# Side-chain swaps in a nanobody against copper resistance protein C

Copper resistance protein C is a periplasmic copper-binding protein from Pseudomonas. The site addressed here combines a surface of strands and loops with a segment near the N-terminus, and the binder is a nanobody of 122 residues.

Target sequence: MLLKKALTTAALLGSLLAASSVFAHAHLKSQVPAADSTVSAPTELRLVFSEGVEATFTKVTINGVPAKKLATEGSDKKTLIVTPDAPLTAGEYKVEWHAVSVDTHKSEGAYSFKVGQ

Starting nanobody: QVQLVESGGGSVQAGGSLRLSCAASGSLENSIFMGWYRQAPGKQRELVAAIFYGDEPEYADFVKGRFTISRDNAKNTVYLQMNSLKPEDTAVYYCKAVYRDEDDDDATYAYWGQGTQVTVSS

All structures and outcomes here come from computed predictions of the interface, and no affinity has been measured. Residues are numbered sequentially along each chain, without an antibody numbering scheme. Every swap is made in the binder, and each variant is compared with the incumbent, the best design up to that point.

## CDR1 and the CDR3 loop

Asn30Tyr replaces a CDR1 residue that has no steady contact with the target. The swap is expected to hurt. Tyrosine finds no lasting partner either, the pose shifts, and the backbone of binder Thr108 loses its hydrogen bond to target Ser21. The bulky ring may act indirectly, by disturbing how the loops sit. The starting design remains the incumbent.

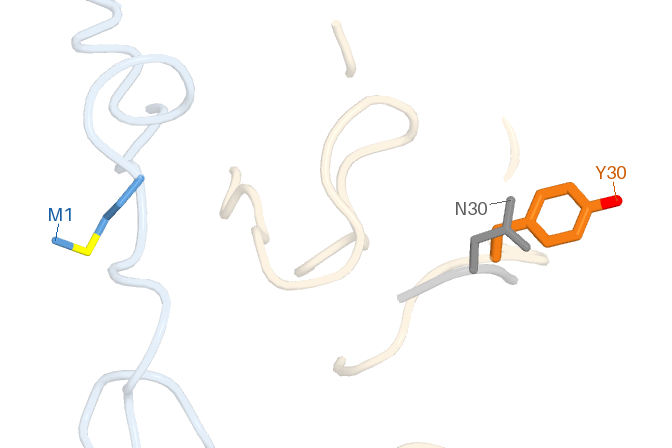
Asn30Tyr is shown with target Met1, with the old side chain gray, the new one orange and target residues blue. Throughout, dashed lines are the polar contacts of just the one model drawn; a bond that most other predictions lack is treated as absent in the text.

Asp106Ser alters a CDR3 residue that rests against target Phe23. The predicted effect is neutral, and the swap is not kept. Packing gives way to a hydrogen bond between the two backbones, which suggests that the carboxylate is dispensable.

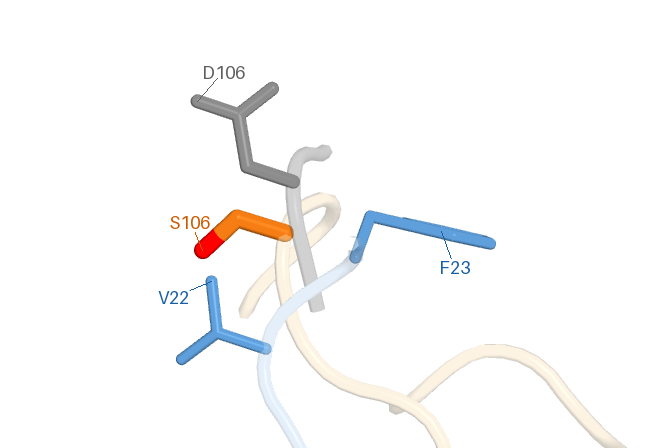
Asp106Ser is shown with target Val22 and Phe23.

Val98Ala trims a CDR3 side chain that only grazes target Thr104. Predicted binding is about the same, so valine stays. Alanine still grazes that threonine, although the pose moves and binder Asp106 and Thr108 lose their contacts with target Phe23 and Ser21. Valine's extra methyl groups appear to contribute little.

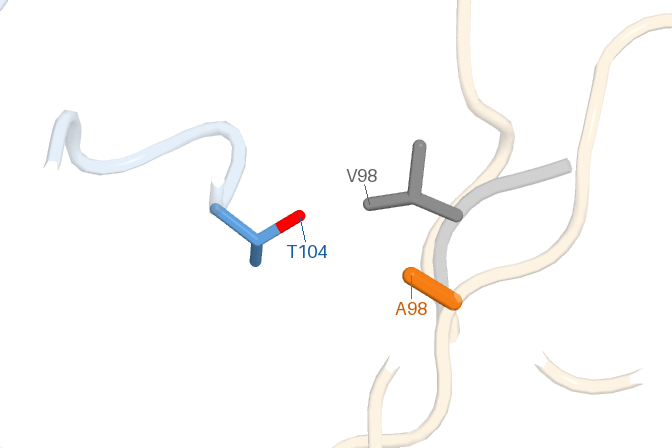
Val98Ala is shown with target Thr104.

Asp103Ala removes a CDR3 charge that has no steady partner on the target. It is expected neither to help nor to hurt, and is set aside. Alanine is equally unengaged. Elsewhere, binder Phe52 gains packing against target Thr104 while binder Asp106 leaves target Phe23, changes that may offset each other.

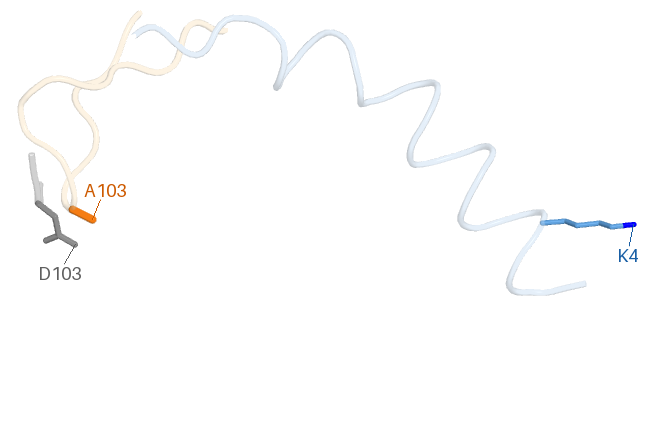
Asp103Ala is shown with target Lys4.

Val98Leu lengthens the side chain that brushes target Thr104. The result is a large predicted loss, and the variant is rejected. The complex can no longer be modelled with confidence. Since alanine is tolerated, the likeliest reading is that this position has little room for anything longer than valine.

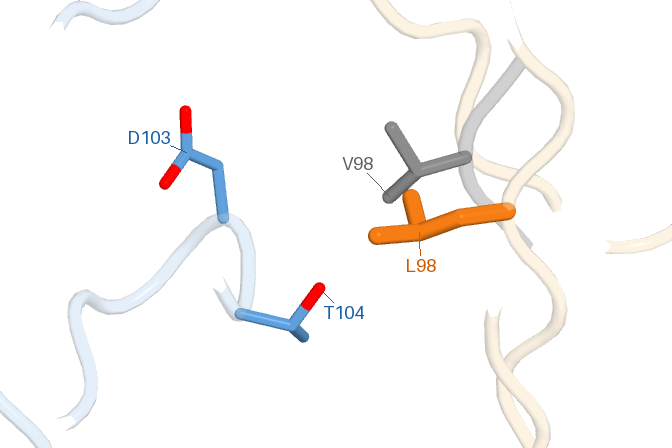
Val98Leu is shown with target Asp103 and Thr104.

## The aromatic side chains

Phe52Tyr adds a hydroxyl to a CDR2 ring that lies against target Phe57, Val100 and Lys106. The predicted effect is negligible, and phenylalanine is retained. Tyrosine still packs against that lysine, and both contacts target Thr104 and hydrogen-bonds to its backbone. However, the Phe57 and Val100 contacts disappear, as does the salt bridge from binder Asp55 to target Lys106. The new interactions seem only to repay those lost.

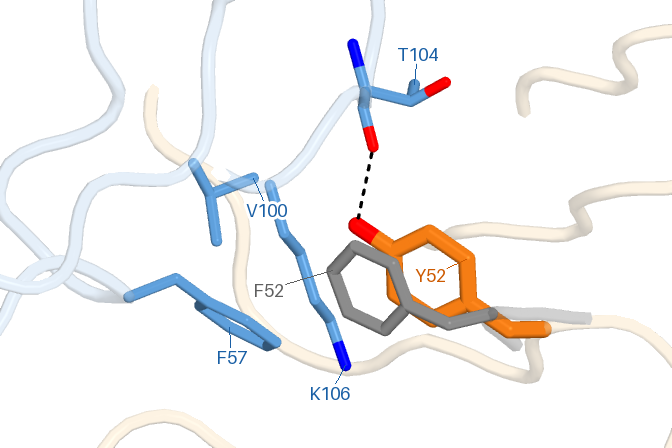
Phe52Tyr is shown with target Phe57, Val100, Thr104 and Lys106.

Phe33Leu/Tyr59Leu/Asp106Asn changes all three CDRs. In the incumbent, these binder residues respectively pack against target Thr104, skim Phe57 and rest on Phe23. The variant is a far poorer predicted binder and is discarded. No reliable pose emerges. Because position 106 accepts serine, the loss of the two aromatic rings is the more plausible cause, but no swap is isolated.

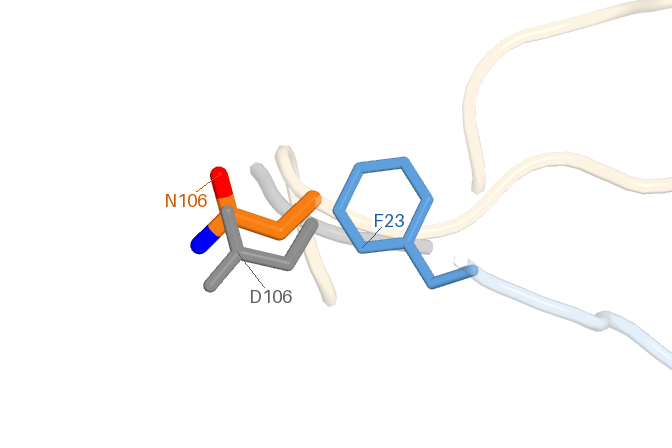
Asp106Asn is shown with target Phe23, with the variant laid onto the earlier design's pose.

## CDR3 and the target's N-terminal segment

Thr108Gln changes a CDR3 residue whose backbone hydrogen-bonds to target Ser21. This is a predicted gain, and the variant becomes the incumbent. Glutamine keeps a backbone bond to Ser21, packs against target Phe23, and hydrogen-bonds to target His105 and the backbone of target Asp103. Its longer reach and its amide, which can both donate and accept hydrogen bonds, probably let it link two separate parts of the target. Nearby, binder Asp104 forms a salt bridge with target Lys5, and binder Asp106 exchanges packing on Phe23 for a backbone hydrogen bond.

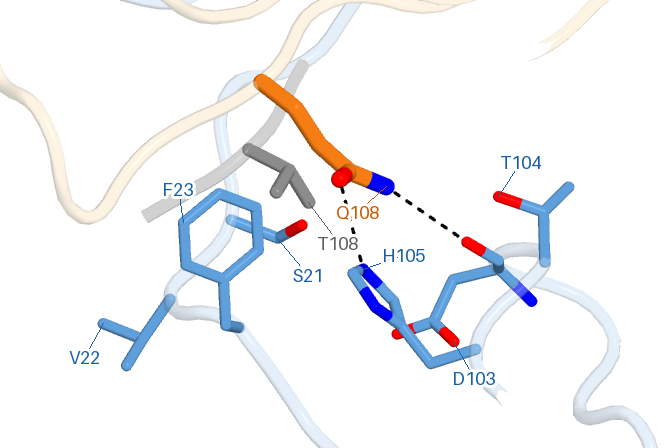
Thr108Gln is shown with target Ser21, Val22, Phe23, Asp103, Thr104 and His105.

Asp103Asn/Asp106Thr/Tyr109Asp alters three CDR3 residues: the first is unengaged, the second bonds to the backbone of target Phe23, and the third lies against target Ala19 and Ser20. Predicted binding is essentially unchanged, and none is carried forward. Binder Asn103 stays free, Thr106 keeps the backbone bond, and Asp109 replaces packing with a hydrogen bond to target Ser20. The salt bridge to target Lys5 lapses, hinting that it matters little.

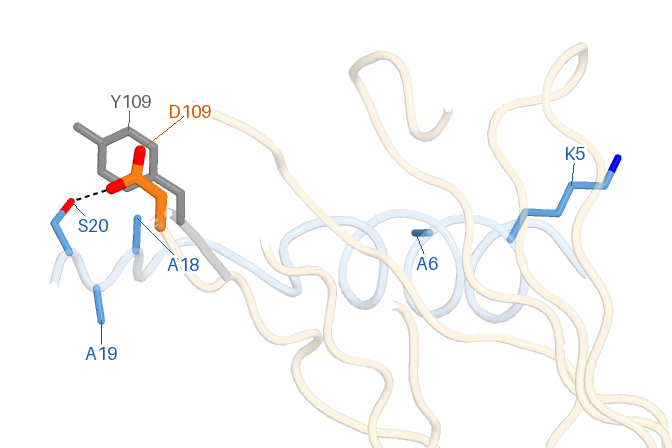
Tyr109Asp is shown with target Lys5, Ala6, Ala18, Ala19 and Ser20.

Val98Met/Asp104Asn/Ala110Val also lies within CDR3. Beforehand, binder Val98 grazes target Thr104, binder Asp104 pairs with target Lys5, and binder Ala110 brushes target Leu17 and Ala18. The predicted effect is strongly negative, so the incumbent stands. Methionine packs against target Asp103 and Thr104, and binder Phe52 also reaches that threonine, but binder Gln108 loses its bond to the target Asp103 backbone. The new asparagine has no steady partner, and the new valine only skims target Ala18 and Ala19. Crowding at position 98 would agree with the leucine result, although the three swaps cannot be separated.

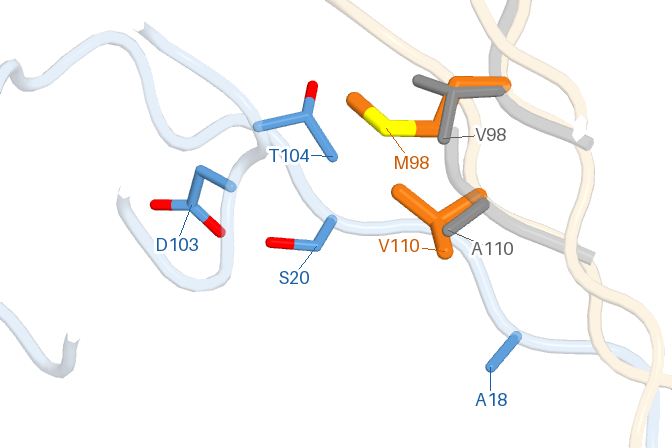
Ala110Val and Val98Met are shown with target Ala18, Ser20, Asp103 and Thr104.

## CDR2 and CDR3 across the site

Tyr59Phe removes the hydroxyl from a CDR2 residue in slight contact with target Phe57. It makes no appreciable predicted difference and is not adopted. The ring keeps its light contact, so the hydroxyl seems unnecessary. Once more the salt bridge to target Lys5 disappears without evident cost.

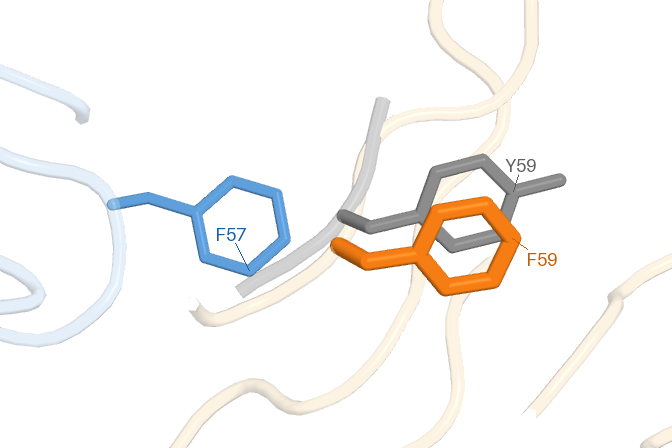
Tyr59Phe is shown with target Phe57.

Ala107Arg puts a long, positive side chain where CDR3 lightly touches target Lys5, Ser21 and Phe23. The swap is expected to help, and this variant takes over as the incumbent. Arginine only brushes target Ser20 through Phe23, and the salt bridge to target Lys5 is lost, so the contacts do not explain the gain. One possibility is that a positive charge tempers this very acidic binder loop.

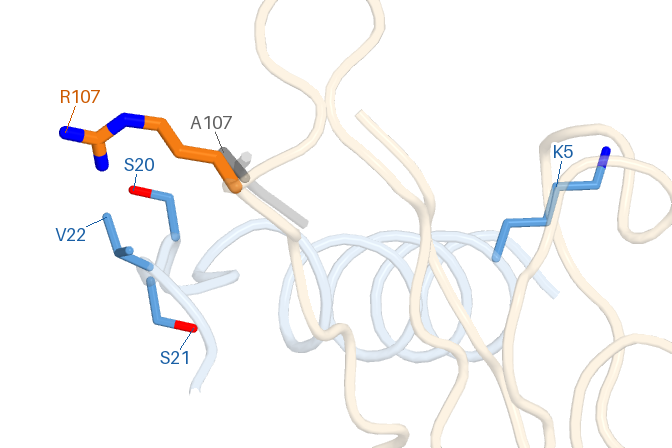
Ala107Arg is shown with target Lys5, Ser20, Ser21 and Val22.

Asp105Pro constrains the CDR3 backbone at a residue that skims target Phe23. The predicted effect is neutral, and aspartate remains. Proline makes the same marginal contact, while binder Arg107 gains a hydrogen bond to target Ser20. The loop apparently tolerates both the restraint and the lost charge.

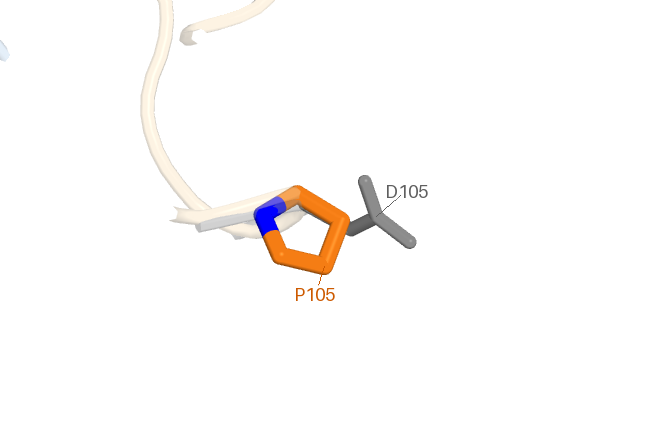
Asp105Pro is shown with no target residue close enough to be drawn.

Phe52Gly removes the CDR2 side chain that contacts target Phe57, Val100 and Lys106. A large predicted loss follows, and the swap is dropped. The binder has no dependable modelled pose. Given that tyrosine is tolerated, this position probably needs a large ring to fill the space, although glycine may also loosen the backbone.

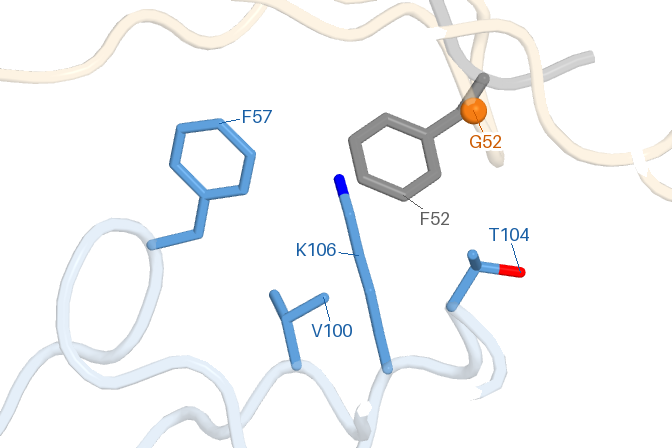
Phe52Gly is shown with target Phe57, Val100, Thr104 and Lys106.

Ile32Val/Asp55Glu/Asp106Ser changes an unengaged CDR1 residue, a CDR2 residue salt-bridged to target Lys106, and the CDR3 residue bonded to the backbone of target Phe23. The variant is a better predicted binder, and all three swaps enter the incumbent. Valine makes no steady contact, glutamate preserves the salt bridge, serine preserves the backbone bond, and binder Arg107 gains a hydrogen bond to target Ser20. That bond also accompanies the neutral Asp105Pro, and Asp106Ser alone is neutral in the starting design, so the source of the gain is unresolved.

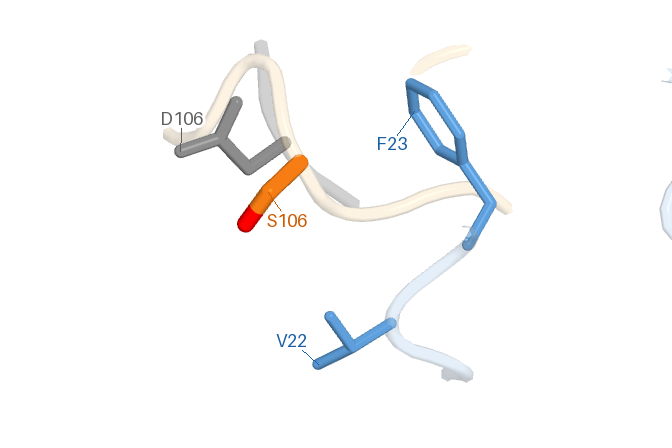
Asp106Ser is shown with target Val22 and Phe23, with the old binder laid onto the new pose.

Glu102Pro replaces a CDR3 residue with no lasting target contact. Predicted binding stays level, and the incumbent is kept. Proline is likewise unengaged, consistent with this part of the loop contributing little directly.

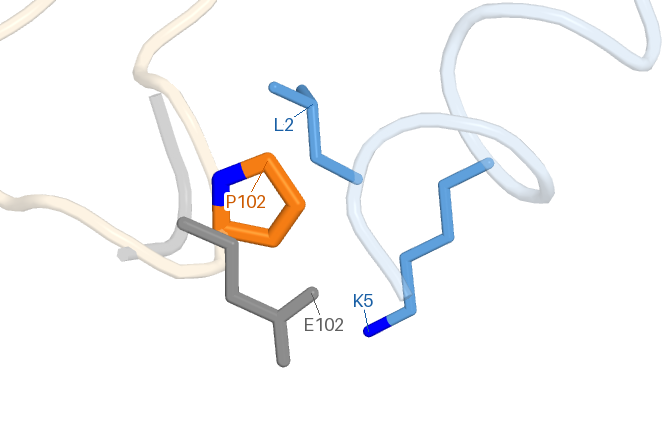
Glu102Pro is shown with target Leu2 and Lys5, with the old binder laid onto the new pose.

## The interface as a whole

The best design carries Ile32Val/Asp55Glu/Asp106Ser/Ala107Arg/Thr108Gln. It is a far better predicted binder than the starting nanobody, and its interface is modelled with confidence.

Final nanobody: QVQLVESGGGSVQAGGSLRLSCAASGSLENSVFMGWYRQAPGKQRELVAAIFYGEEPEYADFVKGRFTISRDNAKNTVYLQMNSLKPEDTAVYYCKAVYRDEDDDSRQYAYWGQGTQVTVSS

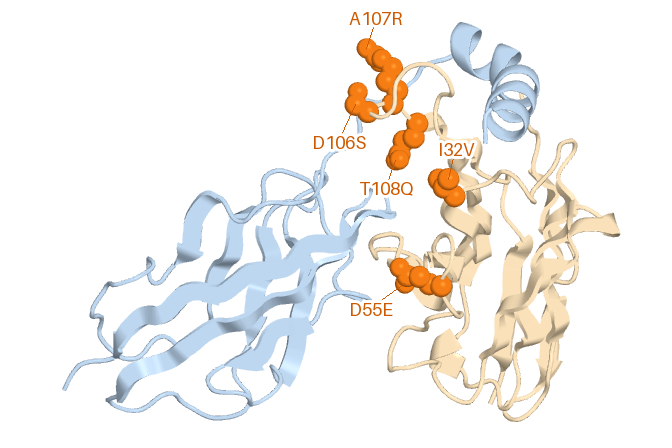
The final complex is shown with the target pale blue, the binder pale orange and the side chains that differ from the start as orange spheres.

The predictions favor an aromatic ring at binder position 52, against target Phe57, Val100 and Lys106, with acidic residues at binder positions 55 and 58 pairing with that lysine. They also support keeping binder Phe33 against target Thr104, though it is never changed alone. Binder residues 44 to 47, Asp61 and Phe62 add framework contacts, and binder Lys96 bonds to the backbone of target Val102, but none of these is tested.

In CDR3, the predictions favor glutamine at 108, linking target Ser21 and Phe23 to target Asp103 and His105, and arginine at 107, for less certain reasons. Binder position 106 bonds through its backbone and accepts aspartate, serine or threonine, while the salt bridge to target Lys5 appears expendable. The changes to avoid, on these predictions, are tyrosine at binder position 30, a side chain longer than valine at 98, removal of the ring at 52 and, more tentatively, loss of the rings at 33 and 59 together.